# Engineering an antibody Fv against a DUF192 protein

The starting design is an antibody Fv that lies across several loops of a DUF192 domain-containing protein from Alphaproteobacteria. Every structure and binding outcome described here is computed, not measured.

Target: MALLIALMLPLEARALAVRQLEIETKTGPRHFTVEIADTDATRAYGLMQRTELPADRGMLFDFIEPQPVAFWMKDTLIPLDMLFIDKRGLILRIHKQAVPESETPIPSGFPVRAVLEIGGGQSDRQGIAVGDRVRDPIFPAP

Starting design: VH: QVQLQQSGAELVRPGTSVKISCKASGYTFTNYHMGWVKQRPGHGLEWIGDIYPKNGKANYNEKFKGKATLTADTSSSTAYMQLSSLTSEDSAVYFCATRIGRADYWGQGTTLTVSS VL: DIQMTQSSSSFSVSLGDRTTITCKASEDIRDSLAWFQQKPGNAPRLLISGATTLQTGVPSRFSGSGSGKDYTLSITSLQTEDVATYYCQQRYIRPPTFGGGTKLEIK

Predicted structure:
């Protein structure tokens, strides 16, 4: 009889790298402090089990190479806005108010370099729109 | 106007079960998690679990698995918490609460007294 | 689970004074910190979410600060209606957890 002791180690992935990014909007820059998900494991876990995401916080899912992706809200307890960002740092789609706990896939529909998840309703409150540019080291300078 | 109205105080004997209700009004009940919190003098506030009424999925604090069972009736906009195998340690005030946007809404509390 | 510690269980302060209540998390909670006020017989009232965001209808004499593991609720110009127990809560990850509470009394 084999005893399986899985996931007993502390999950150091909980302490993701954090940095500042900026979104250039029509009415000025917006600043976010984001956690970086840049591995298969961290991207798959994402914001699962989070019970709050403060207004100026988010998670940047870095896919390294542009590719089509699909997101869902499995085990995700708070509504989120999903900003789908191409290799240039342009926001090409915003999925607003993603429904908590939904397992319905939300496809990007095009290759993305990154997805930024922020609190549900924050894109509207901050005046963030399709065509706005995200400034972060993973994107080229204009 | 958002309101959470809880059922009244309960005086029960050890070893029995009790079901506390939380009736919601003033918002779309199915769109937000309903949480439950226990408060005992000297033990502060403890999160018991929450339920998402749209799909009935409940999540529990490990401390309360087997003690608490959360359900929701979408037709009456009412969440329920059943506490089983009651002991004196279950004597507490129990709150339901929901978060809508950045605001919290709390029920008035239900006092449970478990007395031999 | 993330433990939340409020090191002082009670304070006695004078009307009009400034007071601070501290809260320490066992790990970084990414500013996902709430402050509640509770008076006897009532449900907790949310004062501050996201460490610094004041709730609608909460007097501006309340403010929150801090980051990482260390957070502070500040009350300036203390008033009689501020006599209550104050709890912090981490809202970073399930299960959300509360500090033990700090009771504020007037001298």
């Amino acid at each position: 009889m084999a005893l399986l002791i899985a996931l007993m180690l502390p999950l150091e992935a909980r302490a993701l790298a954090v940095r500042q990014l900026e979104i250039e909007t029509k009415t000025g820059p917006r600043h976010f402090t984001v956690e970086i998900a840049d591995t298969d494991a961290t991207r798959a876990y994402g914001l699962m089990q989070r019970t709050e995401l403060p207004a100026d916080r988010g998670m940047l899912f870095d896919f390294i190479e542009p590719q089509p992706v699909a997101f869902w809200m499995k085990d995700t307890l708070i509504p989120l806005d999903m900003l789908f960002i191409d290799k240039r740092g342009l926001i090409l789609r915003i999925h607003k108010q993603a429904v908590p706990e939904s397992e319905t896939p939300i496809p990007s529909g095009f290759p993305v370099r990154a997805v930024l998840e922020i609190g549900g309703g924050q894109s509207d409150r901050q005046g963030i729109a399709v065509g706005d540019r995200v400034r972060d080291p993973i994107f080229p300078a204009p | 106007q958002v309101q959470l109205q809880q059922s009244g105080a309960e005086l029960v004997r050890p070893g029995t079960s009790v079901k506390i209700s939380c009736k919601a009004s003033g918002y779309t009940f199915t769109n937000y998690h309903m949480g439950w919190v226990k408060q005992r003098p000297g033990h502060g506030l403890e999160w018991i679990g929450d339920i998402y009424p749209k799909n009935g999925k409940a999540n529990y604090n490990e401390k309360f698995k087997g003690k608490a069972t959360l359900t929701a009736d979408t037709s009456s906009s009412t969440a329920y918490m059943q506490l089983s195998s009651l002991t004196s340690e279950d004597s507490a005030v129990y709150f339901c609460a929901t978060r809508i946007g950045r605001a919290d809404y709390w029920g008035q509390g239900t006092t449970l007294t478990v007395s031999s | 689970d993330i433990q939340m510690t409020q090191s002082s269980s009670s304070f006695s302060v004078s009307l009009g004074d400034r007071t601070t209540i501290t809260c320490k998390a066992s790990e970084d909670i990414r500013d996902s910190l709430a402050w509640f006020q509770q008076k006897p017989g009532n449900a907790p009232r949310l004062l501050i979410s996201g460490a610094t965001t004041l709730q609608t209808g909460v007097p501006s004499r309340f403010s929150g600060s801090g980051s990482g593991k260390d957070y502070t609720l500040s009350i300036t110009s203390l008033q009689t209606e501020d006599v209550a127990t104050y709890y912090c809560q981490q809202r970073y990850i399930r299960p959300p957890t509360f500090g033990g509470g700090t009771k504020l009394e007037i001298k």

Heavy- and light-chain residues carry the prefixes H: and L:, while target residues have none. Numbering runs sequentially along each chain.

CDR-L3 follows the target's Gln49–Glu52 loop, with L:Arg91 and L:Arg94 making backbone hydrogen bonds. H:Arg99 also bonds to the backbone of Thr51. On one side, L:Arg30 and L:Asp31 form salt bridges with Glu35 and Arg57, respectively. On the other, H:His33, H:Tyr52 and H:Lys57 gather around Glu101. Each trial modifies the parent sequence, the best design up to that point.

## The light-chain loops

Trial 1, L:R91L/I93S, makes predicted binding much weaker. In the parent, L:Arg91 lies against Glu52 and L:Ile93 against Gln49. The variant cannot be placed reliably, so the cost of removing the charge cannot be separated from that of shrinking the isoleucine.

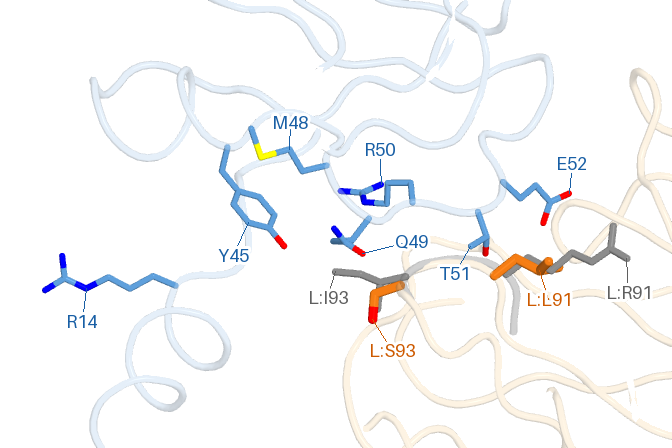
L:R91L/I93S near Gln49, Thr51 and Glu52, with old side chains gray, new ones orange and target residues blue. Here and below, any dashes link polar atoms that lie close in one sampled model; the discussion ignores those that don't recur across predictions.

With L:R30L/T53E/Y92F in trial 2, predicted binding is stronger. L:Leu30 replaces the salt bridge to Glu35 with packing, and L:Glu53 grazes Pro54 and Ala55. L:Phe92 still rests on Arg50 and adds a backbone bond to Thr51, while L:Gly50 loses its bond to Glu52. No substitution can be credited individually, but the Glu35 salt bridge appears dispensable. This variant becomes the parent sequence.

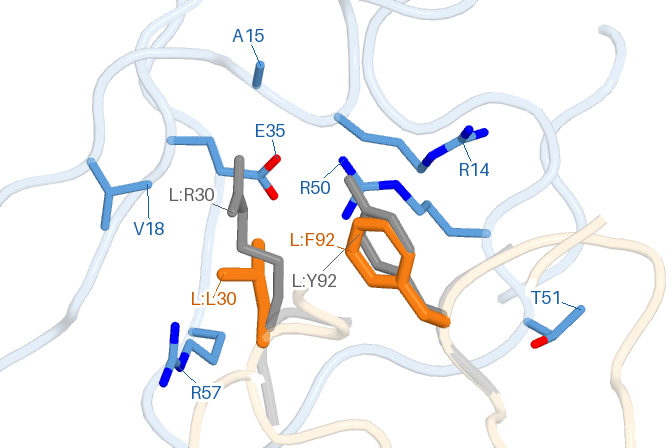
L:Y92F and L:R30L with Glu35, Arg50 and Thr51.

## Around Thr51 and Glu52

Trial 3 introduces H:Y52E/R99L, and predicted binding is far weaker. The parent's H:Tyr52 bonds to the Pro100 backbone and leans on Glu101, while H:Arg99 now pairs with Glu52 as well as bonding to Thr51. No dependable pose emerges. Adding an acid near Glu101 and removing a base near Glu52 could both be unfavorable.

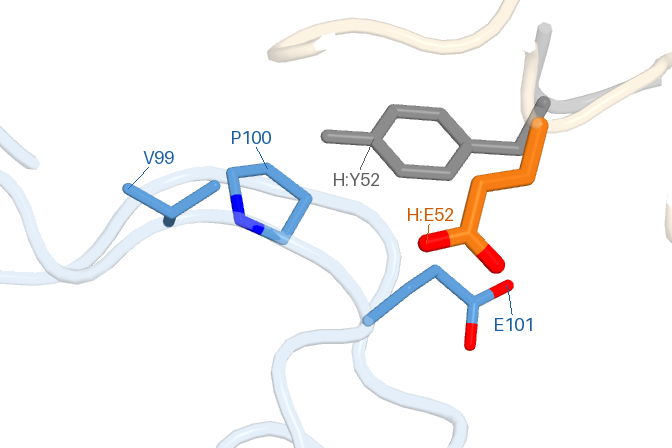
H:Y52E beside Val99, Pro100 and Glu101.

Predicted binding is also much weaker in trial 4, H:R99L with L:R91L/I93T. H:Leu99 holds no lasting contact, and L:Thr93 only brushes the loop, giving up isoleucine's packing on Arg14 and Gln49. L:Leu91 still makes backbone bonds and packs against Thr51 and Glu52. Those bonds therefore seem insufficient, perhaps because Glu52 has lost both neighboring arginines.

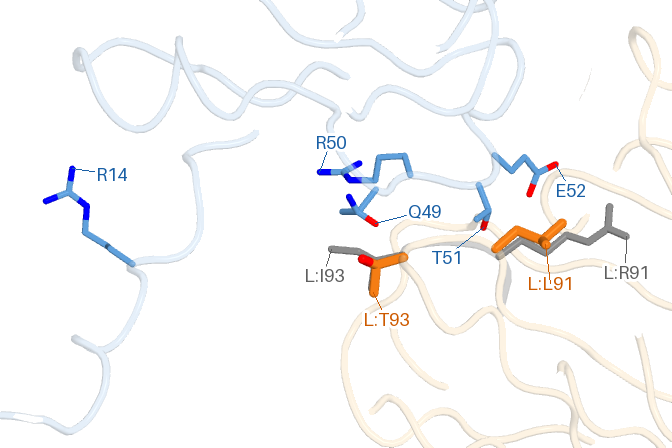
L:R91L/I93T with Arg14, Gln49, Thr51 and Glu52.

Trial 5 combines H:N55D/R99I with L:S32N and gives far weaker predicted binding. The variant's position is uncertain. H:Asn55 and L:Ser32 have only marginal contacts in the parent, the former with Glu101 and the latter with Glu52 and Pro54. As in trial 3, the loss of H:Arg99 coincides with a new acid near Glu101.

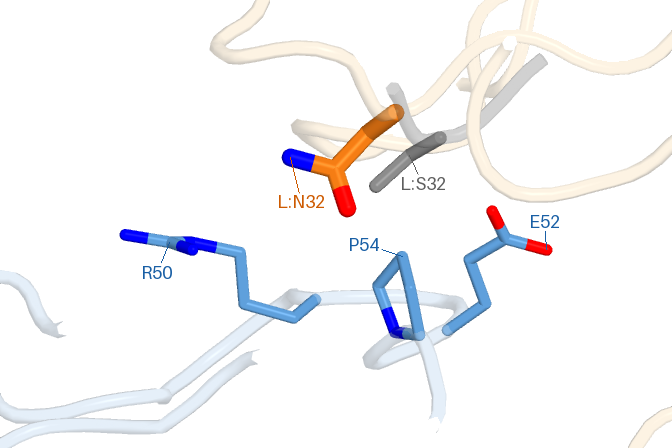
L:S32N near Arg50, Glu52 and Pro54.

For L:L33F/P96K, trial 6, predicted binding is weaker. L:Phe33 remains as peripheral to Glu52 as the leucine, and L:Lys96 packs on Thr51, which proline only skims. These contacts do not explain the decline, though replacing a rigid proline might loosen CDR-L3.

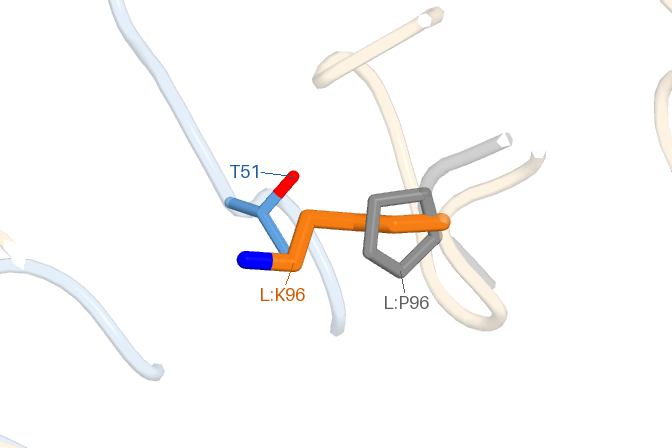
L:P96K next to Thr51.

Trial 7, H:R99H with L:S49R/F92T, yields weaker predicted binding. H:His99 loses arginine's links to Thr51 and Glu52, although the new framework residue L:Arg49 and the existing L:Arg91 both form salt bridges with Glu52. L:Thr92 keeps phenylalanine's contacts. Supplying charge from elsewhere may not replace H:Arg99, whose long side chain also reaches the target backbone.

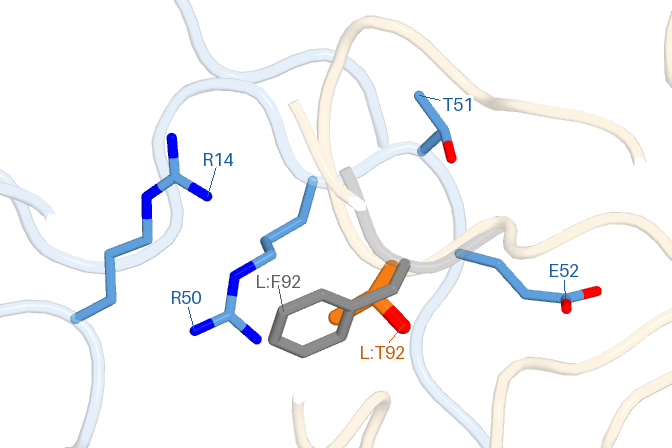
L:F92T with Arg50, Thr51 and Glu52.

## CDR-L1 and its neighbors

In trial 8, H:N55L with L:L30W/G50N, predicted binding becomes much weaker. Tryptophan replaces the leucine resting on Glu35, asparagine adds a side chain close to Glu52 and Pro54, and leucine replaces a polar group near Glu101. Crowding is plausible, but without a trustworthy pose it remains a guess.

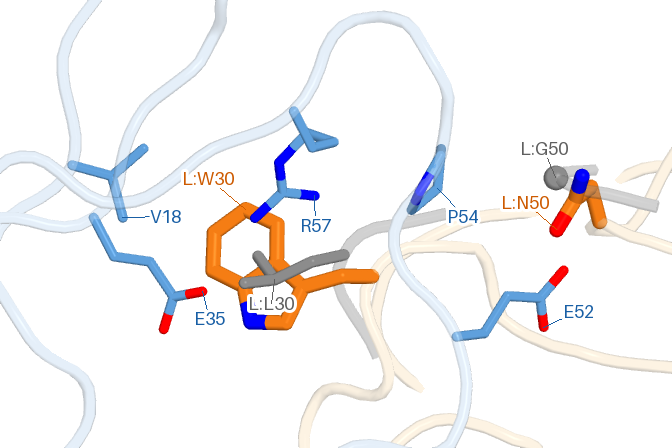
L:L30W/G50N among Glu35, Glu52, Pro54 and Arg57.

The substitutions of trial 9, L:D31I/R91S/R94F, leave predicted binding far weaker. They remove the acid paired with Arg57, the arginine against Glu52 and the arginine that bonds to Gln49 and covers Leu77. The model finds no convincing placement, and any of these losses could contribute.

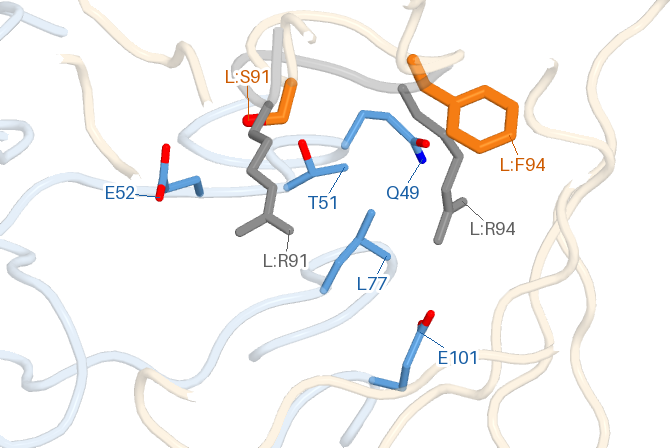
L:R94F and L:R91S, laid onto the parent's pose, with Gln49, Glu52 and Leu77.

## The Leu77–Glu101 surface and Tyr45

Trial 10 pairs H:Y52L with L:I93H, and predicted binding is stronger. H:Leu52 gives up the bond to Pro100 but stays against Glu101. L:His93 leaves Arg14, keeps packing on Gln49 and adds a hydrogen bond to Tyr45, which isoleucine's side chain cannot make. L:Glu53 also gains a bond to the Ala55 backbone. Both substitutions enter the parent sequence.

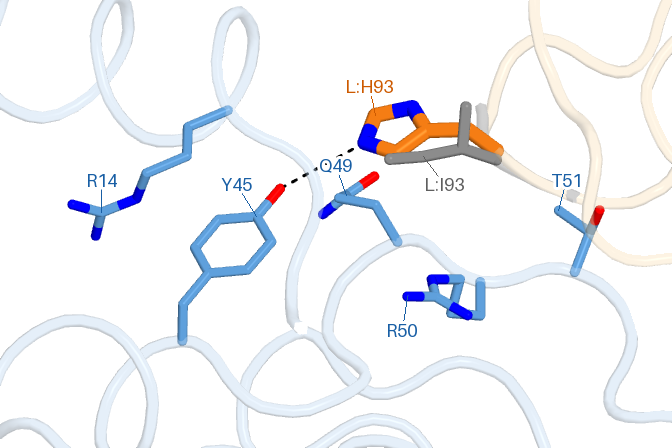
L:I93H with Arg14, Tyr45 and Gln49.

Predicted binding is stronger with H:H33F/L52T in trial 11. H:Phe33 drops histidine's contacts with Glu101 but keeps Leu77, a natural partner for a nonpolar ring. The smaller H:Thr52 packs on Pro100 as well as Glu101. Nearby, H:Tyr32 meets Pro79, H:Lys54 meets Val99 and H:Asn55 meets Glu101, suggesting that the heavy chain settles closer. This variant is the new parent.

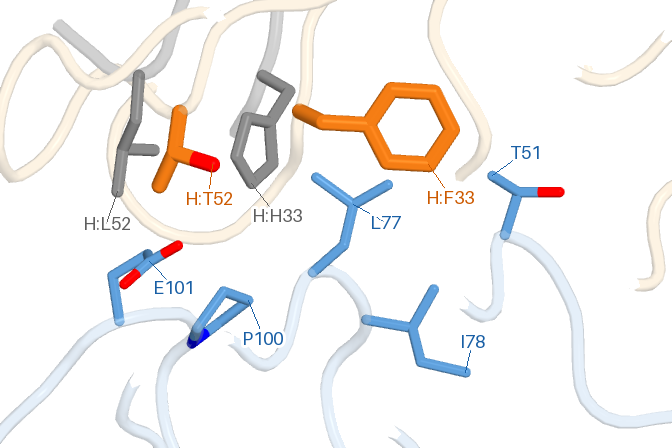
H:H33F/L52T with Leu77, Pro100 and Glu101.

Trial 12, H:F33L with L:L30N, produces much weaker predicted binding. H:Leu33 still touches Leu77, and L:Asn30 trades packing for a hydrogen bond to Glu35. However, the heavy chain's packing on Pro79, Val99 and Pro100 disappears. Hydrophobicity alone may not be enough at H:33.

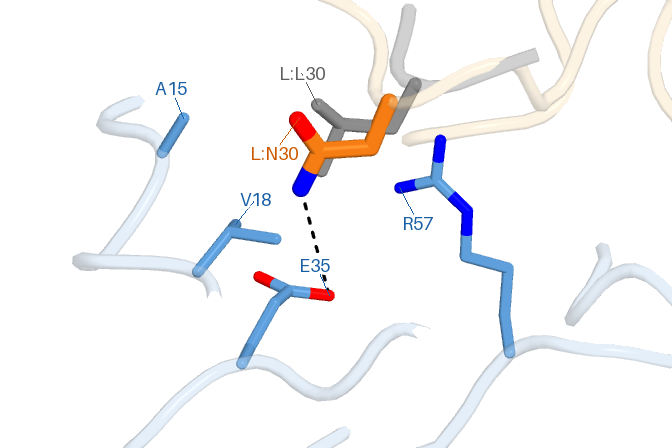
L:L30N near Glu35 and Arg57.

Restoring earlier residues with H:F33H and L:H93I in trial 13 makes predicted binding far weaker. L:Ile93 keeps Gln49 but loses the Tyr45 bond. H:His33 stays on Leu77, yet the same heavy-chain packing vanishes as in trial 12. Phenylalanine thus seems to support its neighbors in a way that neither histidine nor leucine does.

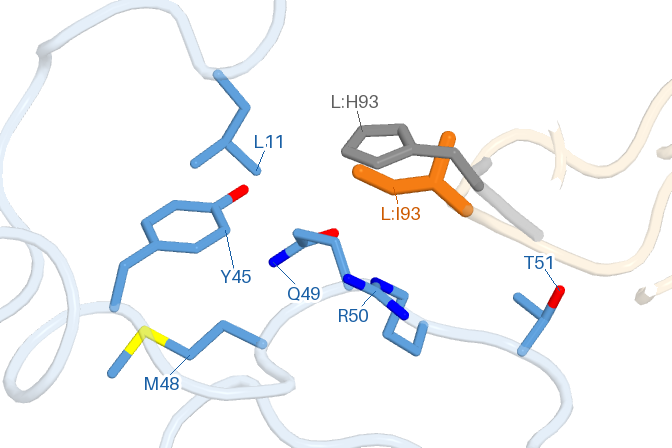
L:H93I with Tyr45 and Gln49.

## The interface rim and the H:52 site

Trial 14 tests H:G101D with L:E53W, and predicted binding is weaker. H:Asp101 forms a salt bridge with Arg125, which glycine scarcely reaches. L:Trp53 removes a negative charge near Asp56 but forfeits the bond to Ala55. That lost bond, or the loss of glycine's flexibility, may outweigh the apparently better charge matching.

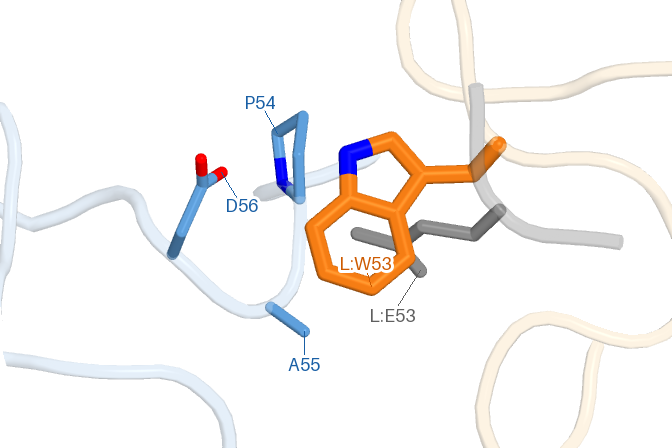
L:E53W beside Pro54, Ala55 and Asp56.

Under H:T52R with L:R91H, trial 15, predicted binding is much weaker. H:Arg52 keeps Pro100 and bonds to the Leu77 backbone, but packing on Leu77, Pro79 and Val99 by neighboring residues is lost, possibly because of its bulk. L:His91 hydrogen-bonds to the central loop but lacks the salt bridge that arginine makes with Glu52 in this parent.

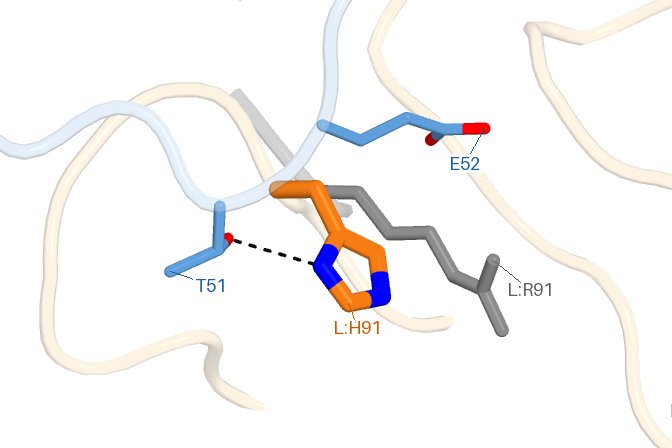
L:R91H against Thr51 and Glu52.

Trial 16, H:T52L with L:H93I, has weaker predicted binding. L:Ile93 again loses Tyr45. H:Leu52 holds Glu101 but not Pro100, and packing on Pro79 and Val99 disappears even with H:Phe33 present. The broader heavy-chain contact appears to need H:Phe33 and H:Thr52 together.

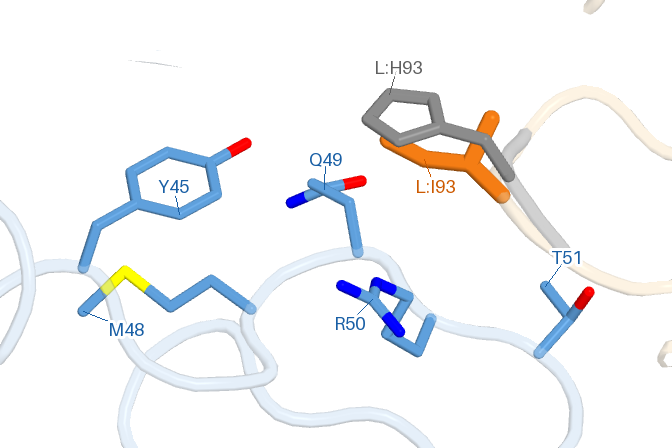
L:H93I near Tyr45, Gln49 and Arg50.

## What the target asks of a binder

The best design is that of trial 11, carrying H:H33F/Y52T and L:R30L/T53E/Y92F/I93H. Its predicted binding is much stronger than the starting design's, and its interface is modelled with moderate confidence.

Best design: VH: QVQLQQSGAELVRPGTSVKISCKASGYTFTNYFMGWVKQRPGHGLEWIGDITPKNGKANYNEKFKGKATLTADTSSSTAYMQLSSLTSEDSAVYFCATRIGRADYWGQGTTLTVSS VL: DIQMTQSSSSFSVSLGDRTTITCKASEDILDSLAWFQQKPGNAPRLLISGATELQTGVPSRFSGSGSGKDYTLSITSLQTEDVATYYCQQRFHRPPTFGGGTKLEIK

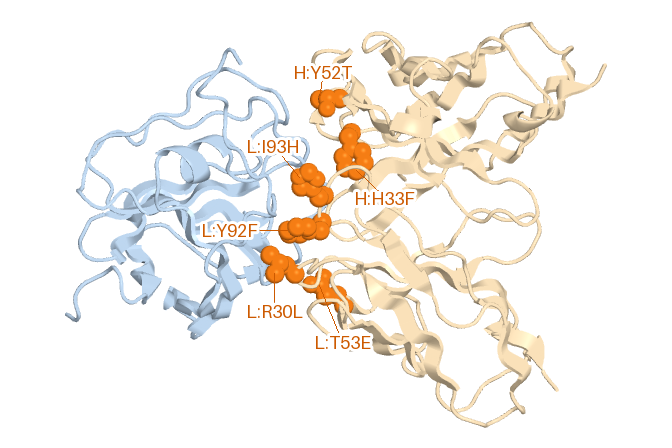
The final complex, with the target pale blue, the binder pale orange and side chains that differ from the start as orange spheres.

At the central Gln49–Glu52 loop, the predictions favor keeping the CDR-L3 backbone bonds and arginines at H:99 and L:91. Every variant replacing either arginine has weaker predicted binding, although each includes other substitutions. They also favor a side chain at L:93 that both packs and hydrogen-bonds, as histidine does with Gln49 and Tyr45.

Over Leu77, Pro100 and Glu101, the preferred pairing is a nonpolar ring at H:33 with a compact threonine at H:52. Around it and along the light chain, the best design retains H:Lys57 against Asp75 and Glu101, L:Arg94 against Gln49 and L:Asp31 against Arg57. It adds L:Leu30 on Glu35, L:Phe92 on Arg50 and L:Glu53 bonded to Ala55, none of them tested alone.

The predictions argue against acids near Glu101, bulky additions at L:30 and L:50, and replacing L:Pro96, though all this evidence comes from combined substitutions. A new salt bridge or hydrogen bond is no guarantee of stronger predicted binding when existing contacts are given up to make it.